# Fitting a minibinder to the helical surface of KdsD

The surface this binder covers on arabinose 5-phosphate isomerase KdsD is built mainly from two helices and the tail of the chain. It offers a nonpolar patch of isoleucine, leucine and tryptophan side chains, with polar and charged groups nearby.

Target sequence: MLARDIMVRDVVCVDMDTRLTEVIHIMEEKGFHHLPVLENDVLVGIISDRDLLRIISPFIGSVSEQSRDKETLNHAAHQVMTRQPLTVKEHSSIEEVISWMGKVAISCMPVVDAENHVVGIISWRDLIHNATY

Starting minibinder, 66 residues: SYVDAFQKLLNELEAGGDPEVIAYYSLKLYYSYKKYGEPRMSEKNRREIRRILKRLFGILEKYFHY

The predicted pose of the binder on its target:
């Protein structure tokens, strides 16, 4: 069984210059917790909602919102993303994917082609959901 | 045995063990079972493992999301 056999293909990505307000909107609207970041269609990073929680003021959307809080939301994806995310190929074995996710304690891996374009994403949920018994 | 190993993982998850750690070991054990264990196992033990896996992976799936 290969990565291409279980990966989610309809992957929502953002660009390096995408503002955090839009990243948050996509995550909330779609229920996503990770978004790949692209530069000229090439994978350059990944953002998690956990990364955003460290930066986002708890006062966003309250009467106490200030210019500083709005400036925080005006940060670009490249300013907060994890660079050089670990990836797998479409032909990577599922055993290899599981090994990497456990070894580096990550819950989500982009799947890329030879040109480093994102063609899919695999999470623990995808691995568990596709187990047959 | 595979039955005992899967049951231990389920027990640890129900006792509040780390879902990511348990998912890792459960999936490793699952693929080992499918490749090496299941073809040589009695139908009684296969049914028991299916029962355990339904509960184990049913709980784990709720912890993880896209």
């Amino acid at each position: 069984m290969l990565a291409r056999d279980i990966m989610v293909r309809d992957v929502v990505c953002v660009d390096m210059d995408t503002r955090l307000t839009e990243v948050i909107h996509i995550m909330e609207e779609k229920g996503f917790h990770h978004l790949p970041v692209l530069e000229n269609d090439v994978l350059v990073g990944i953002i998690s909602d956990r990364d955003l929680l460290r930066i986002i003021s708890p006062f966003i959307g309250s009467v106490s919102e200030q210019s500083r809080d709005k400036e925080t939301l005006n940060h670009a994806a490249h300013q907060v993303m994890t660079r050089q995310p670990l990836t797998v190929k479409e032909h990577s074995s599922i055993e290899e994917v599981i090994s990497w996710m456990g070894k580096v304690a990550i819950s989500c891996m982009p799947v890329v082609d030879a040109e480093n374009h994102v063609v899919g994403i695999i999470s623990w949920r995808d691995l568990i959901h596709n187990a047959t018994y | 045995s595979y039955v005992d190993a899967f049951q231990k993982l389920l027990n640890e998850l129900e006792a509040g063990g780390d879902p990511e750690v348990i998912a890792y070991y459960s999936l490793k054990l699952y693929y080992s079972y499918k490749k090496y264990g299941e073809p040589r196992m009695s139908e009684k033990n296969r049914r028991e493992i299916r029962r355990i896996l339904k509960r184990l992976f049913g709980i784990l799936e709720k912890y993880f999301h896209y």

The structures and binding effects described here are computed predictions, and none has been measured.

At the start, the binder's second helix sets Y24, L27 and Y31 around target I98, while binder Y30 reaches the target's tail. The third helix runs from target Y133 past I128 to R125, and the binder ends near target H33. Each trial mutates the parent sequence, meaning the best binder so far.

## The outer surface and the central patch

True or false: the N45D/I59K variant is predicted to bind less tightly than the starting design. False; it is predicted to bind more tightly. Both positions lie in the third helix, and neither has a lasting contact with the target before or after, so the contacts do not explain the gain. Both mutations enter the parent sequence.

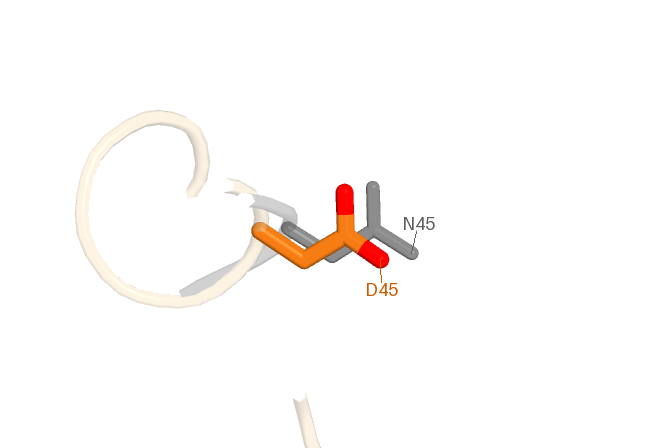
N45D has no target residue near enough to draw; close-ups show the old side chain in gray, the new one in orange and target residues in blue. In every panel, a dashed line is a polar contact in that particular model; only those that persist from model to model count as bonds in the text.

Gain, loss or no change from L27D/Y31R/Y66H? A large predicted loss. In the parent sequence, L27 nestles among target I98, W124, L127 and I128, Y31 rests on target I94 and I98, and Y66 shares a backbone hydrogen bond with target H33. The variant cannot be placed reliably on the target. Putting two charges against nonpolar side chains is a likely cause, since charged groups give up water reluctantly. The parent sequence stands.

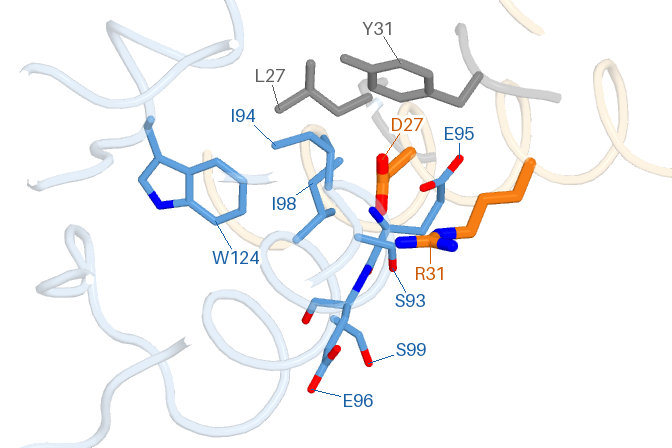
Y31R and L27D are overlaid on the earlier pose, near target I94, E95, I98 and W124.

## The end of the third helix and its neighbours

Is binding preserved, improved or reduced following L13Y/D45N/H65S? Improved, the prediction says. Binder H65 lies against target H33, whereas the smaller S65 hydrogen-bonds to target R125. Binder E20 also settles against target W124, and binder E61 against target H129. Positions 13 and 45 have no lasting contacts, which makes serine the likeliest contributor, though it is not tested alone. All three mutations carry forward, returning position 45 to asparagine.

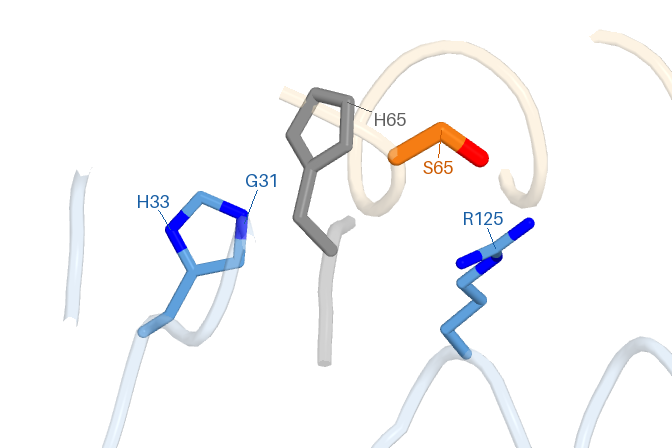
H65S is shown with target G31, H33 and R125.

Would you categorise A23G/L53V/F64Y as affinity-enhancing, affinity-reducing or affinity-neutral? Strongly affinity-reducing, as modelled. Glycine nearly gives up binder A23's contact with target W124, and valine loses binder L53's contact with target Y133. Binder Y64 keeps target W124 and I128 but loses R125. Although binder Y31 finds new partners, binder E20 leaves target W124 and binder Y30 leaves target T132. Trimming two nonpolar side chains may loosen the fit, and nothing is kept.

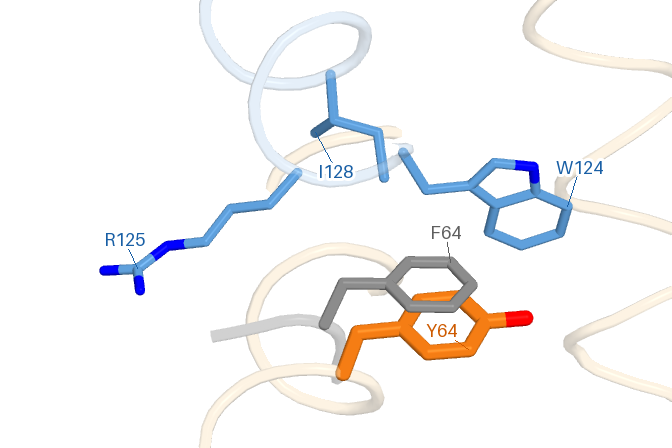
F64Y appears beside target W124, R125 and I128.

How would you characterise the outcome of Y31V/S65H? Predicted binding is severely impaired. Binder Y31 covers target I94 and I98, but the shorter valine meets only target E95. Histidine at 65 merely grazes target R125, without serine's hydrogen bond. The binder shifts, and its E20 loses target W124. Either mutation could be responsible, and both are dropped.

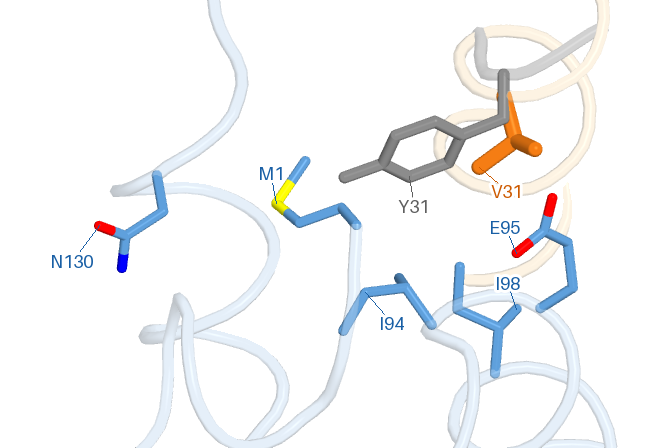
Y31V is shown with target M1, I94, E95, I98 and N130.

Is it correct to say that K34R/R50K/F64R outperforms the parent sequence? No; it is predicted to underperform by a wide margin. Binder F64 lies across target W124, R125 and I128, while arginine there meets target H33 instead. Binder position 50 loses target Y133, and position 34 its faint contact with target T132. As the pose moves, binder Y24 leaves target W124 and binder Y30 leaves target T132. Exchanging a nonpolar ring for a charge plausibly costs much of the fit. The parent sequence stays.

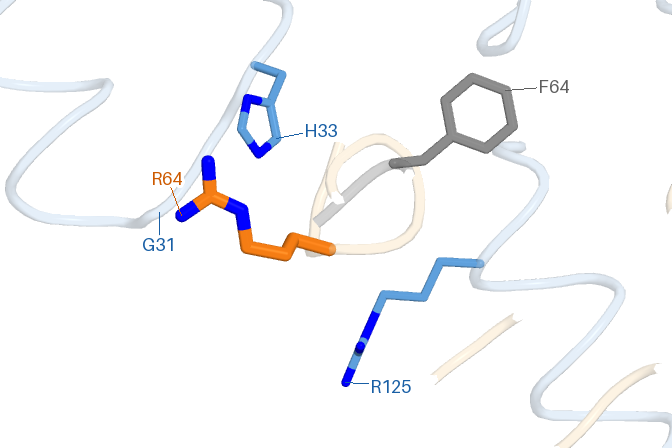
F64R is shown near target G31, H33 and R125, with the old binder overlaid on the new pose.

## The aromatic residues of the second helix

True or false: Y24R/Y66H is predicted to bind less tightly than the parent sequence. True, so it is set aside. Binder Y24 spans target I98, G102 and W124, and arginine retains only the glycine. Histidine at 66 loses a marginal contact with target H33. Because glycine has no side chain, the target's surface here may suit a flat ring better than a flexible, charged chain.

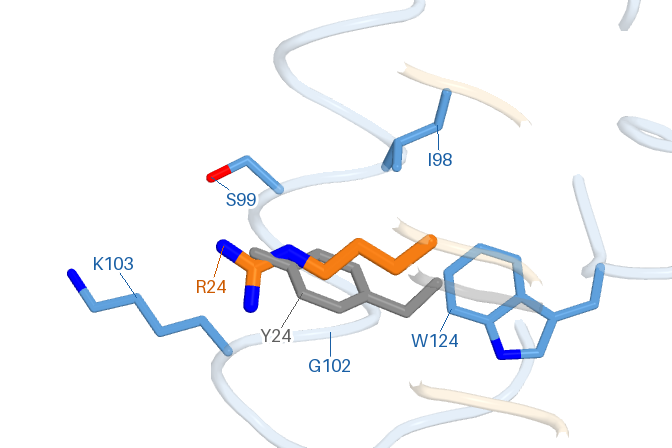
Y24R appears with target I98, S99, G102, K103 and W124.

Does Y31F/E61D bring a gain, a loss or no change? A large computed loss. Binder F31 keeps target I94 and I98 and adds A131. The shorter acid at 61 leaves target H129 for a salt bridge with target R125. The binder shifts, separating its Y30 from target T132 and its L53 from target Y133. The new contacts apparently fail to make up for this rearrangement, and neither mutation is kept.

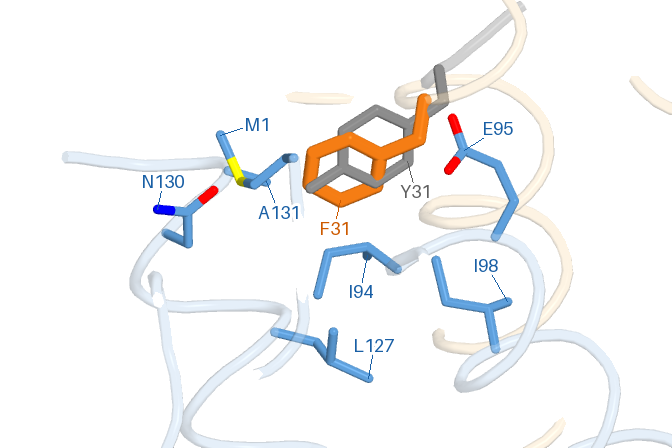
Y31F is shown among target residues including I94, I98 and A131.

After Y24W/G58V, is binding preserved, improved or reduced? Greatly reduced, by prediction. Tryptophan still touches target I98 and W124, and even hydrogen-bonds to the backbone of the former, but loses target G102. Valine at 58 gives up a slight contact with target Y133. Binder E20 and A23 part from target W124, and binder L60 from target I128, suggesting that added bulk holds neighbours off the surface. The variant is discarded.

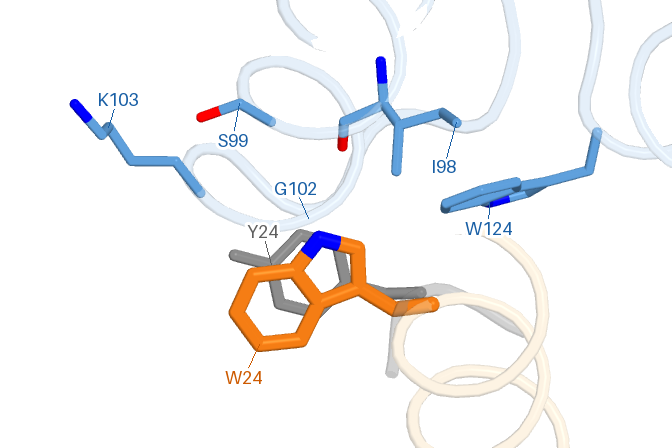
Y24W sits beside target I98, S99, G102, K103 and W124.

## From the target's tail to its tryptophan

Where does E20V/F57L/L60V belong: affinity-enhancing, affinity-reducing or affinity-neutral? It is predicted to be sharply affinity-reducing. In the parent sequence, F57 bridges target I128, A131 and Y133, L60 adds cover on target I128, and E20 leans on target W124. The variant has no trustworthy bound arrangement to inspect. All three replacements are nonpolar, so greasiness alone seems insufficient without the matching size and shape. None carries forward.

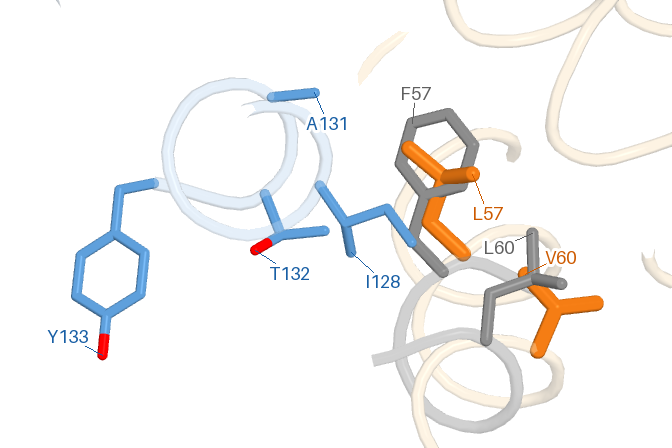
F57L and L60V are shown with target I128, A131, T132 and Y133.

What binding outcome would you expect from K28F/Y30G? Heavily impaired binding is predicted. Binder K28 only brushes target I98, but binder Y30 rests on target A131 and T132 and hydrogen-bonds to the latter's backbone. The variant's placement is too uncertain to give new contacts. Glycine removes the whole ring and tends to destabilise helices, which makes it the stronger suspect. The parent sequence is retained.

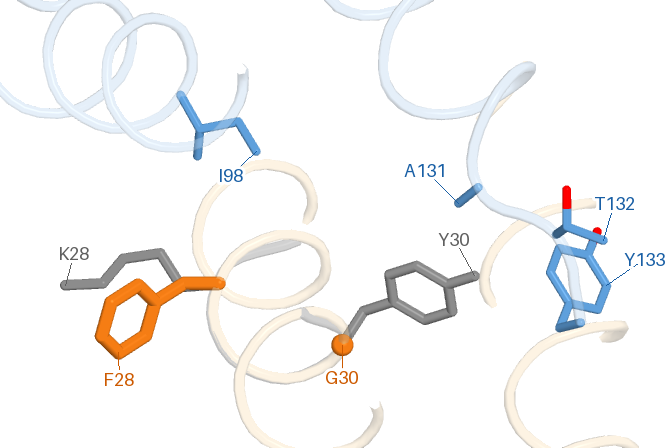
Y30G and K28F are overlaid on the earlier pose, beside target I98, A131, T132 and Y133.

Can we say that Y24F/R50Y outperforms the parent sequence? No; its predicted binding is weaker. Binder F24 still covers target I98, G102 and W124, and binder Y50 lies against target Y133 as the arginine does. These contacts leave the loss unexplained. The missing hydroxyl at 24 or the missing charge at 50 might matter, and neither mutation is adopted.

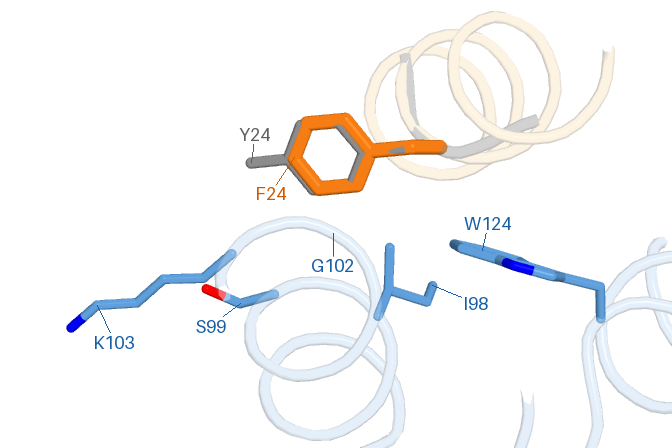
Y24F is drawn with target I98, S99, G102, K103 and W124.

True or false: Y24Q/S65L is expected to bind less tightly than the parent sequence. True, and by a great deal. Glutamine removes the ring that covers target I98, G102 and W124, while leucine's side chain cannot make serine's hydrogen bond to target R125. No dependable pose emerges, perhaps because two separate footholds are disturbed together. Both mutations are left behind.

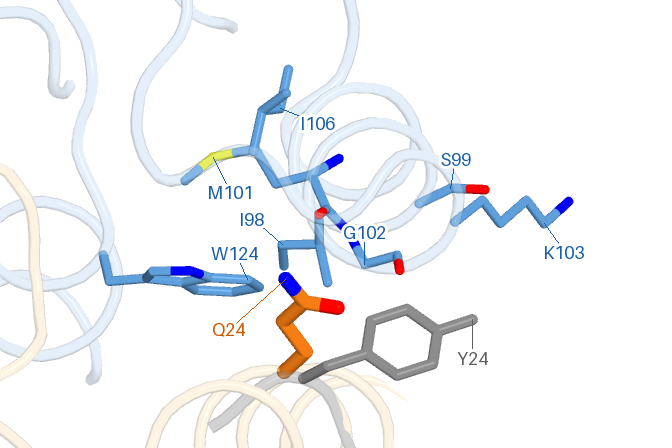
Y24Q is overlaid on the earlier pose, near target residues including I98, G102 and W124.

## The polar rim and the patch beside it

Gain, loss or no change from E12Q/E61L/Y66Q? A predicted gain. Leucine at 61 gives up the hydrogen bond to target H129 but stays against that residue, and may be cheaper to shield from water than glutamate. Where binder Y66 skims target H33, Q66 makes a backbone hydrogen bond with it. Position 12, in the first helix, remains out of steady contact, while binder Y31 adds target E95. The credit cannot be divided, and all three mutations join the parent sequence.

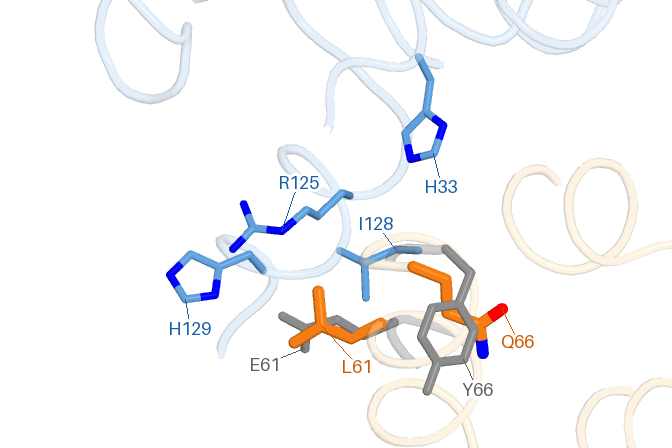
E61L and Y66Q appear with target H33, R125, I128 and H129.

Does A5E/A23V/S65H preserve, improve or reduce binding? It greatly reduces modelled binding. Position 5 has no lasting contact either way. Valine at 23 keeps target W124 and adds I128, yet binder E20 and L60 lose those same partners, as though its branched side chain crowds them out. Histidine at 65 again forfeits the hydrogen bond to target R125, which could also account for the loss. The parent sequence is unchanged.

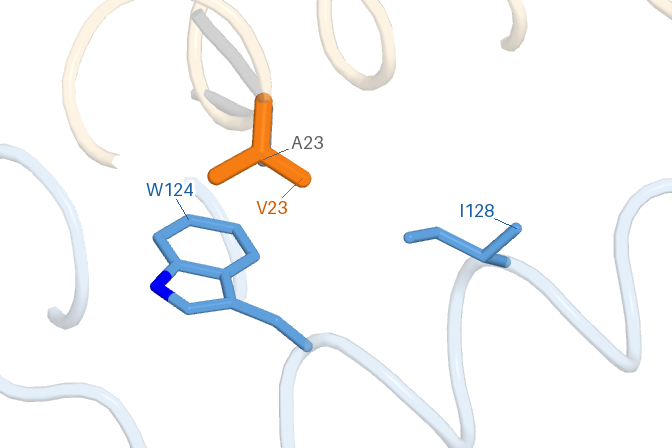
A23V is shown against target W124 and I128.

Is A23S/Q66N affinity-enhancing, affinity-reducing or affinity-neutral? Roughly affinity-neutral, as computed. Serine, close to alanine in size, keeps the contact with target W124. The shorter asparagine at 66 only grazes target H33, losing the hydrogen bond. Meanwhile binder L61 gains target I128 and binder Y31 loses target E95. These small exchanges may balance, and the parent sequence keeps its place.

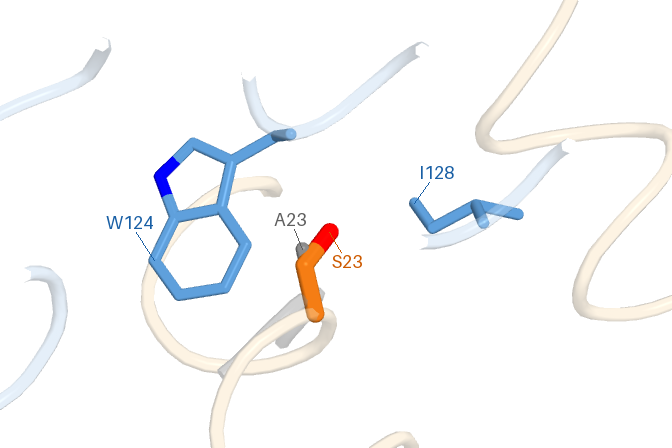
A23S is shown against target W124 and I128.

How would you characterise binding after Y24H/K54W/L60M? Greatly impaired, according to the prediction. Histidine retains all three target partners of binder Y24, and methionine at 60 still meets target I128. Tryptophan at 54, however, loses lysine's contact with target Y133. The binder moves, pulling its Y30 from target T132 and its R50 from target Y133. This points to trouble at the target's tail, without isolating one mutation, and the variant is not kept.

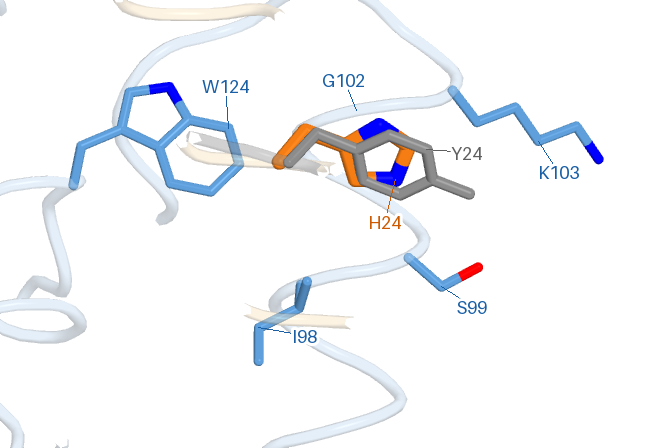
Y24H appears with target I98, S99, G102, K103 and W124.

## The whole interface

The best design overall carries E12Q/L13Y/I59K/E61L/H65S/Y66Q, and its predicted binding is far better than that of the start.

Final sequence: SYVDAFQKLLNQYEAGGDPEVIAYYSLKLYYSYKKYGEPRMSEKNRREIRRILKRLFGKLLKYFSQ

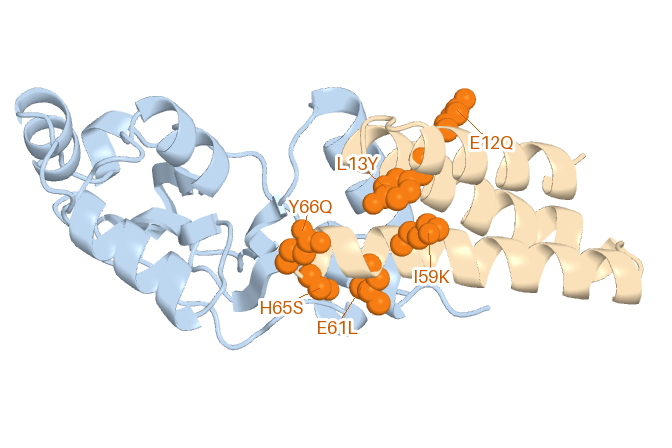
The final complex shows the target in pale blue and the binder in pale orange, with side chains that differ from the start as orange spheres.

What, then, does this target want? Since every trial combines mutations, the preferences at single positions are inferences. The predictions favour a closely fitted nonpolar centre, with binder L27, F57, L60 and F64 around target I128. They favour tyrosines at binder 24, over target I98, G102 and W124, and at 31, over target I94 and I98. Binder position 23 appears to suit a small side chain, alanine or serine.

At the target's tail, they favour binder Y30 hydrogen-bonded to the backbone of target T132, with binder R50, L53, K54 and F57 gathered around target Y133. Around the rim, they favour binder S65 bonded to target R125, binder L61 against target H129, and glutamine or asparagine at 66 near target H33. Binder E20 rests on target W124 and, in the final design, forms a salt bridge with the target's own R50.

The predictions weigh against putting charges on the nonpolar patch, shrinking the side chains that cover it, and adding bulk at binder 23, 24 or 54. They favour keeping the central patch and the tail engaged together, since a new contact elsewhere seldom appears to repay loosening either.